# A nanobody against an Hpt domain protein

The target was an Hpt domain protein from Oleidesulfovibrio.

Target sequence: MATRPMELPVFAPDEAAQHLGLRREDVLYLAGMFLQDVKAWRETLETVAVQPDLLRAAAHRLKGEAANLGAQALRAAAFALESAILSGSCRVQTEELRLALLAELEAFAQEMHDGWQGKEAGVSKVTD

Starting nanobody, numbered sequentially like the target: EVQLVESGGGLVQAGGSLRLSCVASGIDIEFYFMAWYRQPPGNERDWVATIKNERIAYADSVKGRFTVSRDNAKNTLYLQMNSLEPEDTATYYCWDFNDNIWGQGTLVTVSS

A model of the two together, with the target as the first chain:
């Protein structure tokens, strides 16, 4: 499992709420919706792994979702992958960044499971 | 450039129905995290519904009365609103969560 920088928050919901102009509970709800998509994101990143244009587009979409959730480490990994593809990085470097993005996706899912799922009432309601 | 344009708002009597549309350009809404929000006069924006892939979720206050659907060929998100109540009066917004882009809104007024 890749080691994460301890300086980037995995989930910063108060900062996200302020940025979005929404209530904290709206951000927790959106994070819960995102958690339901973790498997689909994993499958997407695996499916498009050797298709640079599609991988870049997936990284871009994930970067946006992560940025707006306050998932700053996840956003940084998605940004790094998108940037590497846009600058023409080789497949070895791109593959390393794709794997790092997958690791940050799992880290976010684990953080939400361990730290937020049982503590925030709104997260369980977004799964409708 | 991402643009979202809502339409379909208007004045309706309590118990009536309206269908709102949100036409998107610059993104493919099939793959985007999209939502409907509403802002009652003088109040904060309230979540109405969210759609991502095949998952749709609704606020408790609208569940059973409102239905979200999507026409990918037209790149359009819909909100079918039935059994409208005066408390549903608000400006309704379409939201692209991935890009944090809001539409201009469409006003729905429900008279008693």
């Amino acid at each position: 499992m890749a080691t994460r920088p301890m300086e980037l928050p995995v989930f910063a919901p108060d900062e996200a709420a302020q940025h979005l102009g929404l209530r904290r509970e709206d951000v927790l709800y959106l994070a819960g919706m995102f958690l339901q998509d973790v498997k689909a994101w994993r499958e997407t990143l695996e499916t498009v792994a050797v298709q640079p244009d599609l991988l870049r587009a997936a990284a871009h979409r994930l970067k946006g979702e992560a940025a707006n959730l306050g998932a700053q480490a996840l956003r940084a990994a998605a940004f790094a992958l998108e940037s590497a593809i846009l600058s023409g990085s080789c497949r070895v470097q791109t593959e390393e960044l794709r794997l790092a993005l997958l690791a940050e996706l799992e880290a976010f899912a684990q953080e939400m499971h361990d730290g937020w799922q049982g503590k925030e009432a709104g997260v369980s309601k977004v799964t409708d | 450039e991402v643009q979202l344009v809502e339409s379909g708002g208007g004045l309706v009597q309590a118990g009536g129905s309206l269908r709102l549309s949100c036409v998107a350009s610059g993104i493919d809404i099939e793959f985007y995290f999209m939502a409907w929000y509403r802002q009652p006069p003088g109040n904060e924006r309230d979540w109405v519904a969210t759609i991502k892939n095949e998952r749709i979720a609704y606020a408790d206050s609208v569940k059973g009365r409102f239905t979200v659907s999507r026409d990918n060929a037209k790149n359009t998100l819909y909100l079918q609103m039935n059994s409208l109540e005066p408390e549903d009066t608000a400006t309704y917004y379409c939201w692209d969560f991935n890009d944090n882009i809001w539409g201009q809104g469409t006003l729905v007024t429900v008279s008693s």

All structures and binding changes here were predicted by computation, not observed in experiments.

## The CDR loops against the target's helices

Step 1 made three swaps in the binder: tyrosine 32 to methionine, asparagine 53 to arginine and arginine 55 to proline. Modelling placed the variant below the starting design, which remained the template. Tyr32 had rested against the target's Arg61, and Asn53 had grazed its Asp37. Arg55 had hydrogen-bonded to the target's Gln36 and formed a salt bridge with Asp37, neither of which a proline side chain can do. The variant could not be positioned reliably, so the cause stayed uncertain.

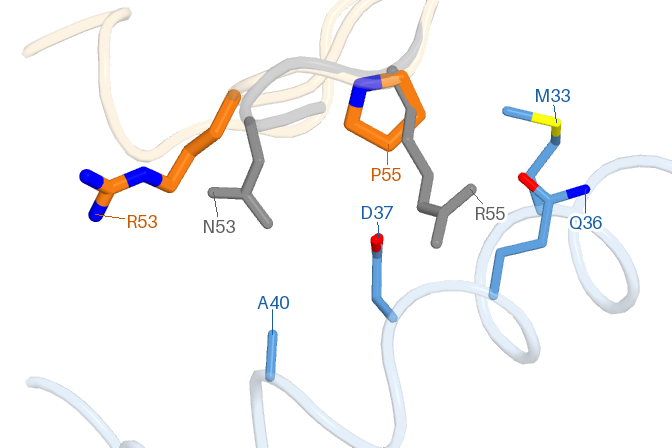
Arginine 55 to proline and asparagine 53 to arginine near Met33, Gln36, Asp37 and Ala40, with old side chains gray, new ones orange and target residues blue. Dashes in these pictures mark polar contacts in a single prediction; the text follows the consensus of the predictions, so the two can differ.

After step 2, phenylalanine 97 to histidine, the binder was predicted to bind more loosely. Phe97, in CDR3, had nestled among the target's Leu30, Glu65, Asn68 and Leu69. No dependable binding geometry emerged with histidine, whose polar ring probably made a poor partner for the two leucines.

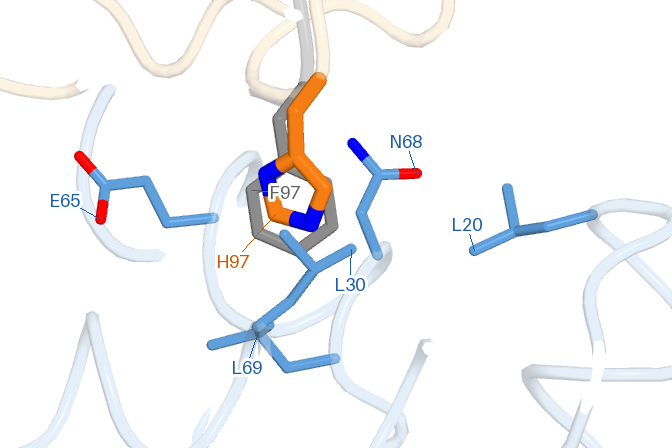
Phenylalanine 97 to histidine, with the target's Leu30, Glu65, Asn68 and Leu69.

With arginine 55 to glutamine and tryptophan 95 to valine, step 3 was predicted to hold the target less tightly. Gln55 kept a hydrogen bond to the target's Gln36 but, being neutral, lost the salt bridge to Asp37. Trp95 had covered the target's Leu20, Leu22 and Leu30, whereas the small valine found no lasting contact. The binder also shifted, and its Asp46 lost a salt bridge to the target's Arg23. Either swap could have been responsible.

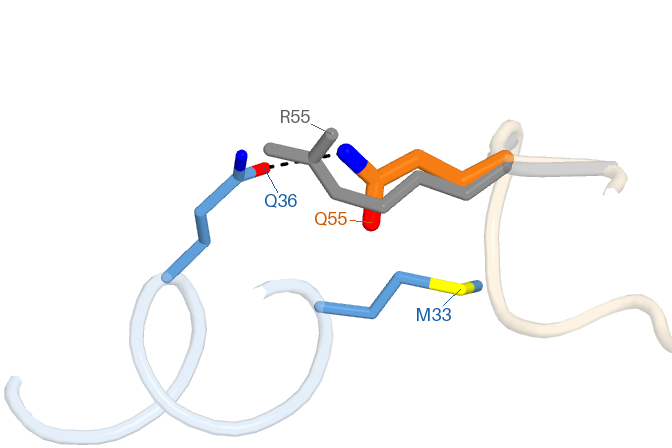
Arginine 55 to glutamine beside the target's Met33 and Gln36, with the old binder laid onto the new pose.

Step 4, phenylalanine 31 to leucine, arginine 55 to lysine and alanine 57 to glycine, improved predicted affinity and became the template. Leu31 preserved the packing and backbone hydrogen bond with the target's Arg61. Lys55 retained the positive charge, the salt bridge to the target's Asp37 and the hydrogen bond to its Gln36 backbone. Gly57 gave up alanine's contact with the target's Tyr29. These contacts did not explain the gain, and no single swap could be credited.

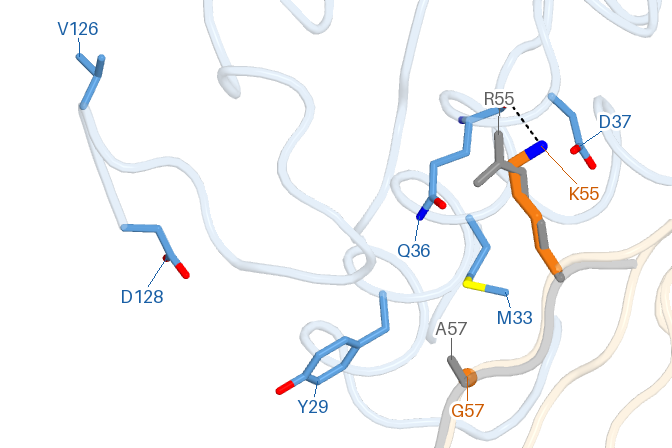
Arginine 55 to lysine and alanine 57 to glycine, with the target's Tyr29, Met33, Gln36 and Asp37.

## The surface from Leu30 to Arg61

Step 5 changed phenylalanine 33 to valine and aspartate 99 to tyrosine, and the calculation put it far below the template. Phe33, in CDR1, had spanned the target's Leu30, Met33 and Glu65, while valine only brushed Leu30. Asp99 had been marginal, and Tyr99 made no stable contact. The binder's Lys52 also lost its salt bridge to the target's Glu65. Removing a ring that covered hydrophobic surface was the likelier cause, though it was never tested alone.

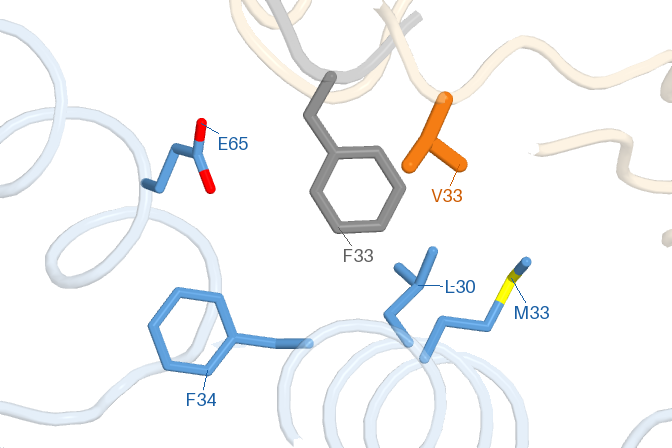
Phenylalanine 33 to valine, with the target's Leu30, Met33, Phe34 and Glu65.

After tyrosine 32 to isoleucine, asparagine 53 to histidine and isoleucine 56 to valine in step 6, looser binding was expected. None of the new side chains held a contact. Positions 53 and 56 had offered little before, but Tyr32 had lain against the target's Arg61. The binder's Leu31 also stopped packing on that arginine, and its Phe33 left the target's Leu30, suggesting a slackened grip along CDR1.

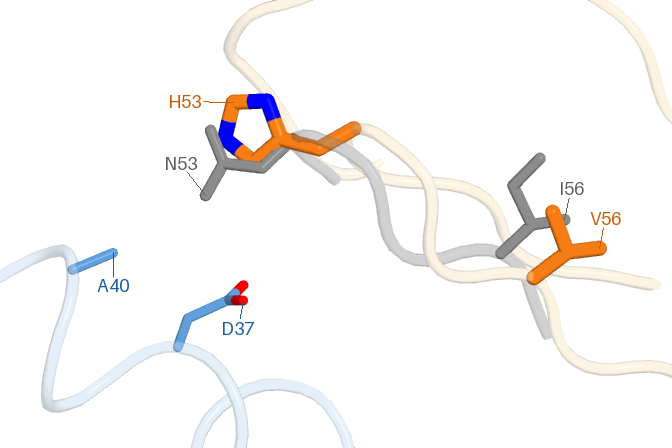
Isoleucine 56 to valine and asparagine 53 to histidine, with the target's Asp37 and Ala40.

Step 7 combined tryptophan 95 to tyrosine, phenylalanine 97 to valine and asparagine 100 to histidine, and was modelled as binding much less tightly. The original three CDR3 residues had together covered the target's Leu20, Leu22, Leu30 and Leu69. The model could not settle on a placement for the variant. Shrinking two hydrophobic side chains at once plausibly left this leucine-rich surface poorly filled.

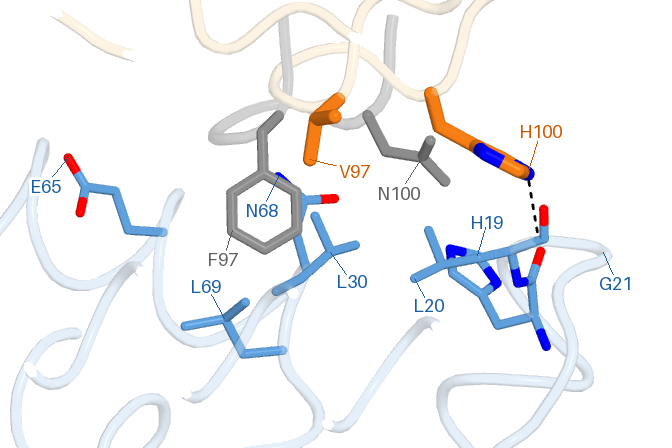
Phenylalanine 97 to valine and asparagine 100 to histidine, with the target's Leu20, Leu30, Asn68 and Leu69.

In step 8, tyrosine 32 to glutamine and asparagine 53 to tyrosine weakened predicted affinity. Gln32 did not maintain the contact with the target's Arg61, and Tyr53 only skimmed that residue. The binder's Asn98 lost its hydrogen bond to the Arg61 backbone, and both it and Phe33 stopped packing against the target's Glu65. The disturbance thus reached beyond the swapped positions.

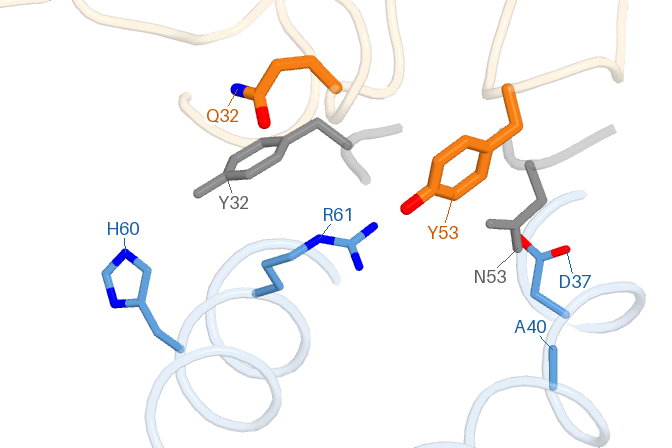
Tyrosine 32 to glutamine and asparagine 53 to tyrosine, with the target's Asp37, Ala40, His60 and Arg61.

## Around Glu65 and Asn68

Step 9 changed isoleucine 56 to leucine and phenylalanine 97 to leucine. The prediction placed it above the template, and both swaps were carried forward. Leu56 remained peripheral. Leu97 reproduced phenylalanine's packing on the target's Leu30, Glu65, Asn68 and Leu69, along with the backbone hydrogen bond to Asn68, so an aromatic ring appeared unnecessary here. The binder's framework Tyr37 gained a hydrogen bond to the target's Asp26. Which swap brought the improvement was unresolved.

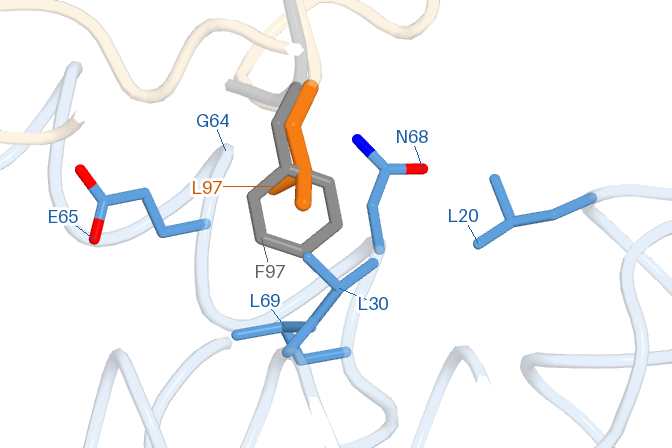
Phenylalanine 97 to leucine, with the target's Leu30, Glu65, Asn68 and Leu69.

After step 10, lysine 55 to asparagine and asparagine 98 to tryptophan, the binder was expected to bind far more loosely. By then Lys55 only leaned on the target's Gln36. Asn98, however, had hydrogen-bonded to the target's Glu65 and Arg61 backbone, and through its own backbone to Asn68. The variant had no trustworthy pose, but a bulky indole would be unlikely to reproduce that compact polar network.

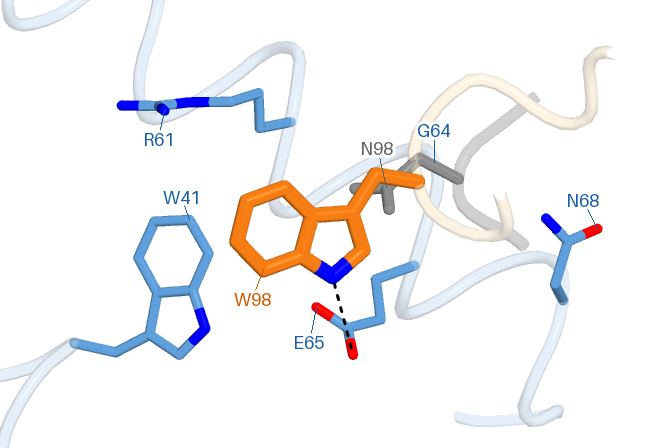
Asparagine 98 to tryptophan, with the target's Arg61, Gly64, Glu65 and Asn68.

With lysine 52 to alanine and glycine 57 to isoleucine, step 11 was computed to bind much less tightly. Lys52, in CDR2, had bridged two of the target's acidic residues, Asp37 and Glu65, which alanine cannot do. Isoleucine added bulk where glycine had sat near the target's Tyr29 and Met33. The variant's position was too uncertain to tell lost charge from crowding.

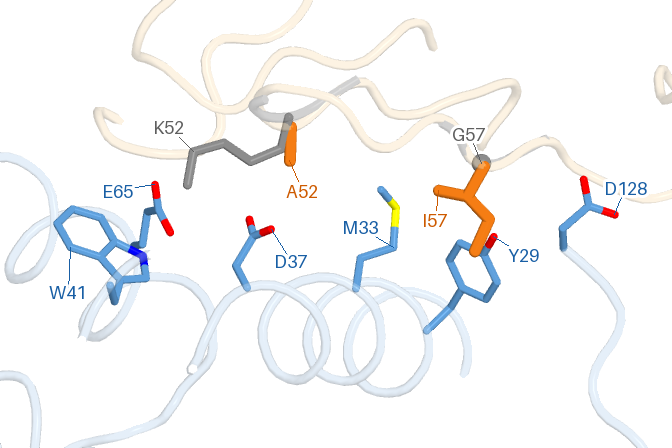
Glycine 57 to isoleucine and lysine 52 to alanine, laid onto the earlier design's pose, with the target's Tyr29, Met33, Asp37 and Glu65.

Step 12, asparagine 53 to tyrosine, glycine 57 to arginine and asparagine 98 to valine, sharply weakened predicted affinity. Tyr53 again just grazed the target's Arg61, and Arg57 lay against its Met33. Val98 packed on Arg61 but made none of asparagine's hydrogen bonds, and the binder's Tyr37 lost its bond to the target's Asp26. As in step 10, removing Asn98 was a plausible cause, although both steps also carried other swaps.

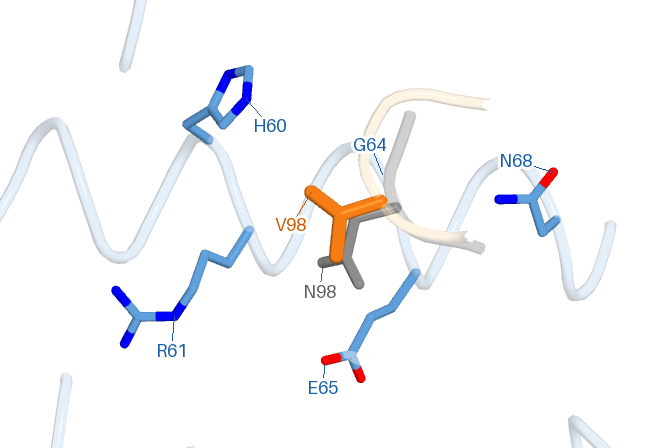
Asparagine 98 to valine, with the target's Arg61, Gly64, Glu65 and Asn68.

## Contacts at Arg61, Leu20 and Leu30

Modelling of step 13, tyrosine 32 to asparagine, placed it below the template. The shorter side chain scarcely reached the target's Arg61, and the binder's Asn98 lost its backbone hydrogen bond to the target's Asn68. This lone swap supported what steps 1, 6 and 8 had suggested: tyrosine's broad ring probably suited the long arginine side chain better than the nonaromatic replacements did.

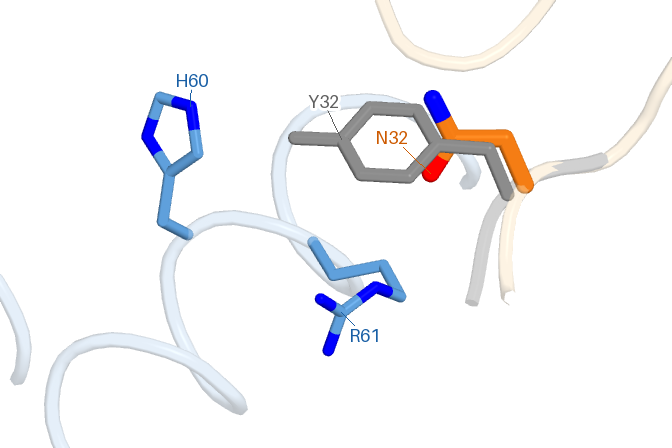
Tyrosine 32 to asparagine, with the target's His60 and Arg61.

After asparagine 100 to tyrosine in step 14, much looser binding was expected. Asn100 had touched only the target's Leu20. Tyrosine added packing on its His19 and Asn68 and a hydrogen bond to the His19 backbone. Elsewhere, though, the binder's Tyr37 parted from the target's Asp26, and its Asp46 lost the salt bridge to Arg23. The larger side chain apparently won local contacts at the expense of more valuable framework ones.

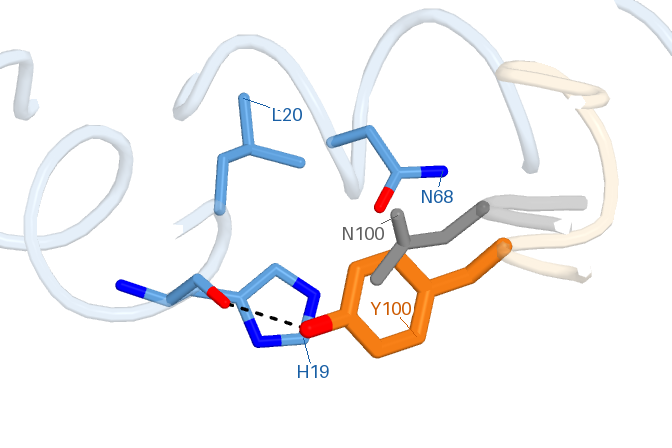
Asparagine 100 to tyrosine, with the target's His19, Leu20 and Asn68.

With threonine 50 to serine, step 15 was predicted to bind more tightly and became the template. Thr50 had touched the target's Leu30 and Met33, whereas serine, a methyl group smaller, kept only Met33. The binder's Lys55 left the target's Gln36, while its framework Lys63 gained a salt bridge to the target's Glu120. Trimming the side chain may have let the binder settle differently, though the local contacts alone did not explain the gain.

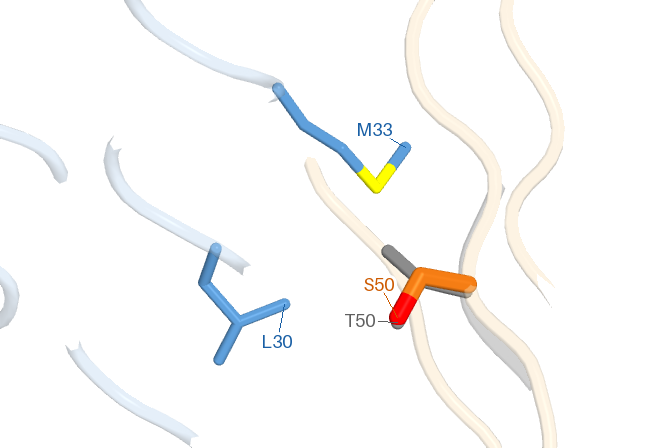
Threonine 50 to serine, with the target's Leu30 and Met33.

Step 16, leucine 97 to lysine, greatly weakened predicted affinity. Leu97 had filled the site between the target's Leu30, Glu65, Asn68 and Leu69, and with lysine no reliable complex emerged. Despite the nearby glutamate, burying a charge beside two leucines was probably costly, in keeping with the histidine result in step 2.

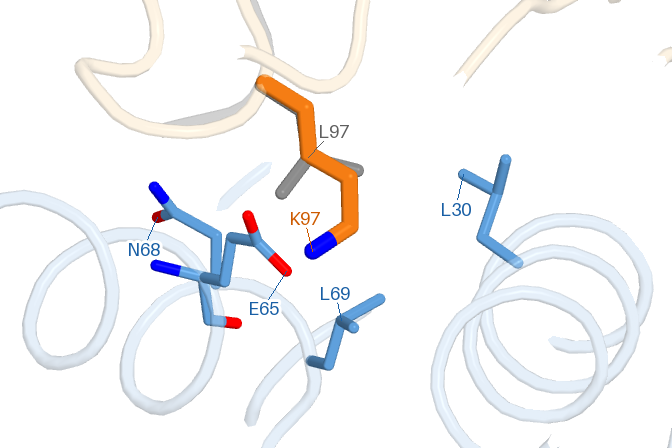
Leucine 97 to lysine, laid onto the earlier design's pose, with the target's Leu30, Glu65, Asn68 and Leu69.

## The interface as a whole

The best design came from step 15 and carried Leu31, Ser50, Lys55, Leu56, Gly57 and Leu97. It was predicted to bind far better than the start, with a confidently modelled interface.

Final sequence: EVQLVESGGGLVQAGGSLRLSCVASGIDIELYFMAWYRQPPGNERDWVASIKNEKLGYADSVKGRFTVSRDNAKNTLYLQMNSLEPEDTATYYCWDLNDNIWGQGTLVTVSS

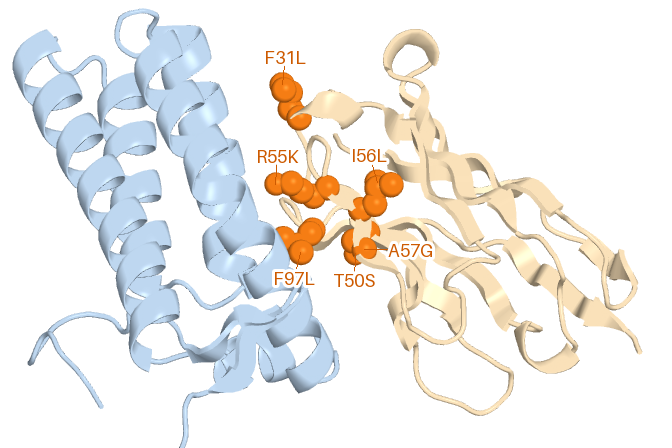
The final complex, with the target pale blue, the binder pale orange and side chains that differ from the start as orange spheres.

The predictions favored hydrophobic cover for the target's leucines and Met33, supplied by the binder's Phe33, Trp95 and Leu97. They favored a ring at binder position 32 against the target's Arg61, a positive Lys52 between its Asp37 and Glu65, and a compact, hydrogen-bonding Asn98 beside its Arg61, Glu65 and Asn68. The evidence for positions 33, 52, 95 and 98 came from contacts and combined swaps, so it was less direct.

The best models also kept small residues at binder positions 50, 57 and 100, and framework links from Tyr37, Asp46 and Lys63 to the target's Asp26, Arg23 and Glu120, respectively. The predictions argued against polar or charged side chains at 97, against shrinking the aromatic residues at 32, 33 and 95, and against added bulk that gained contacts in one place while undoing them in another.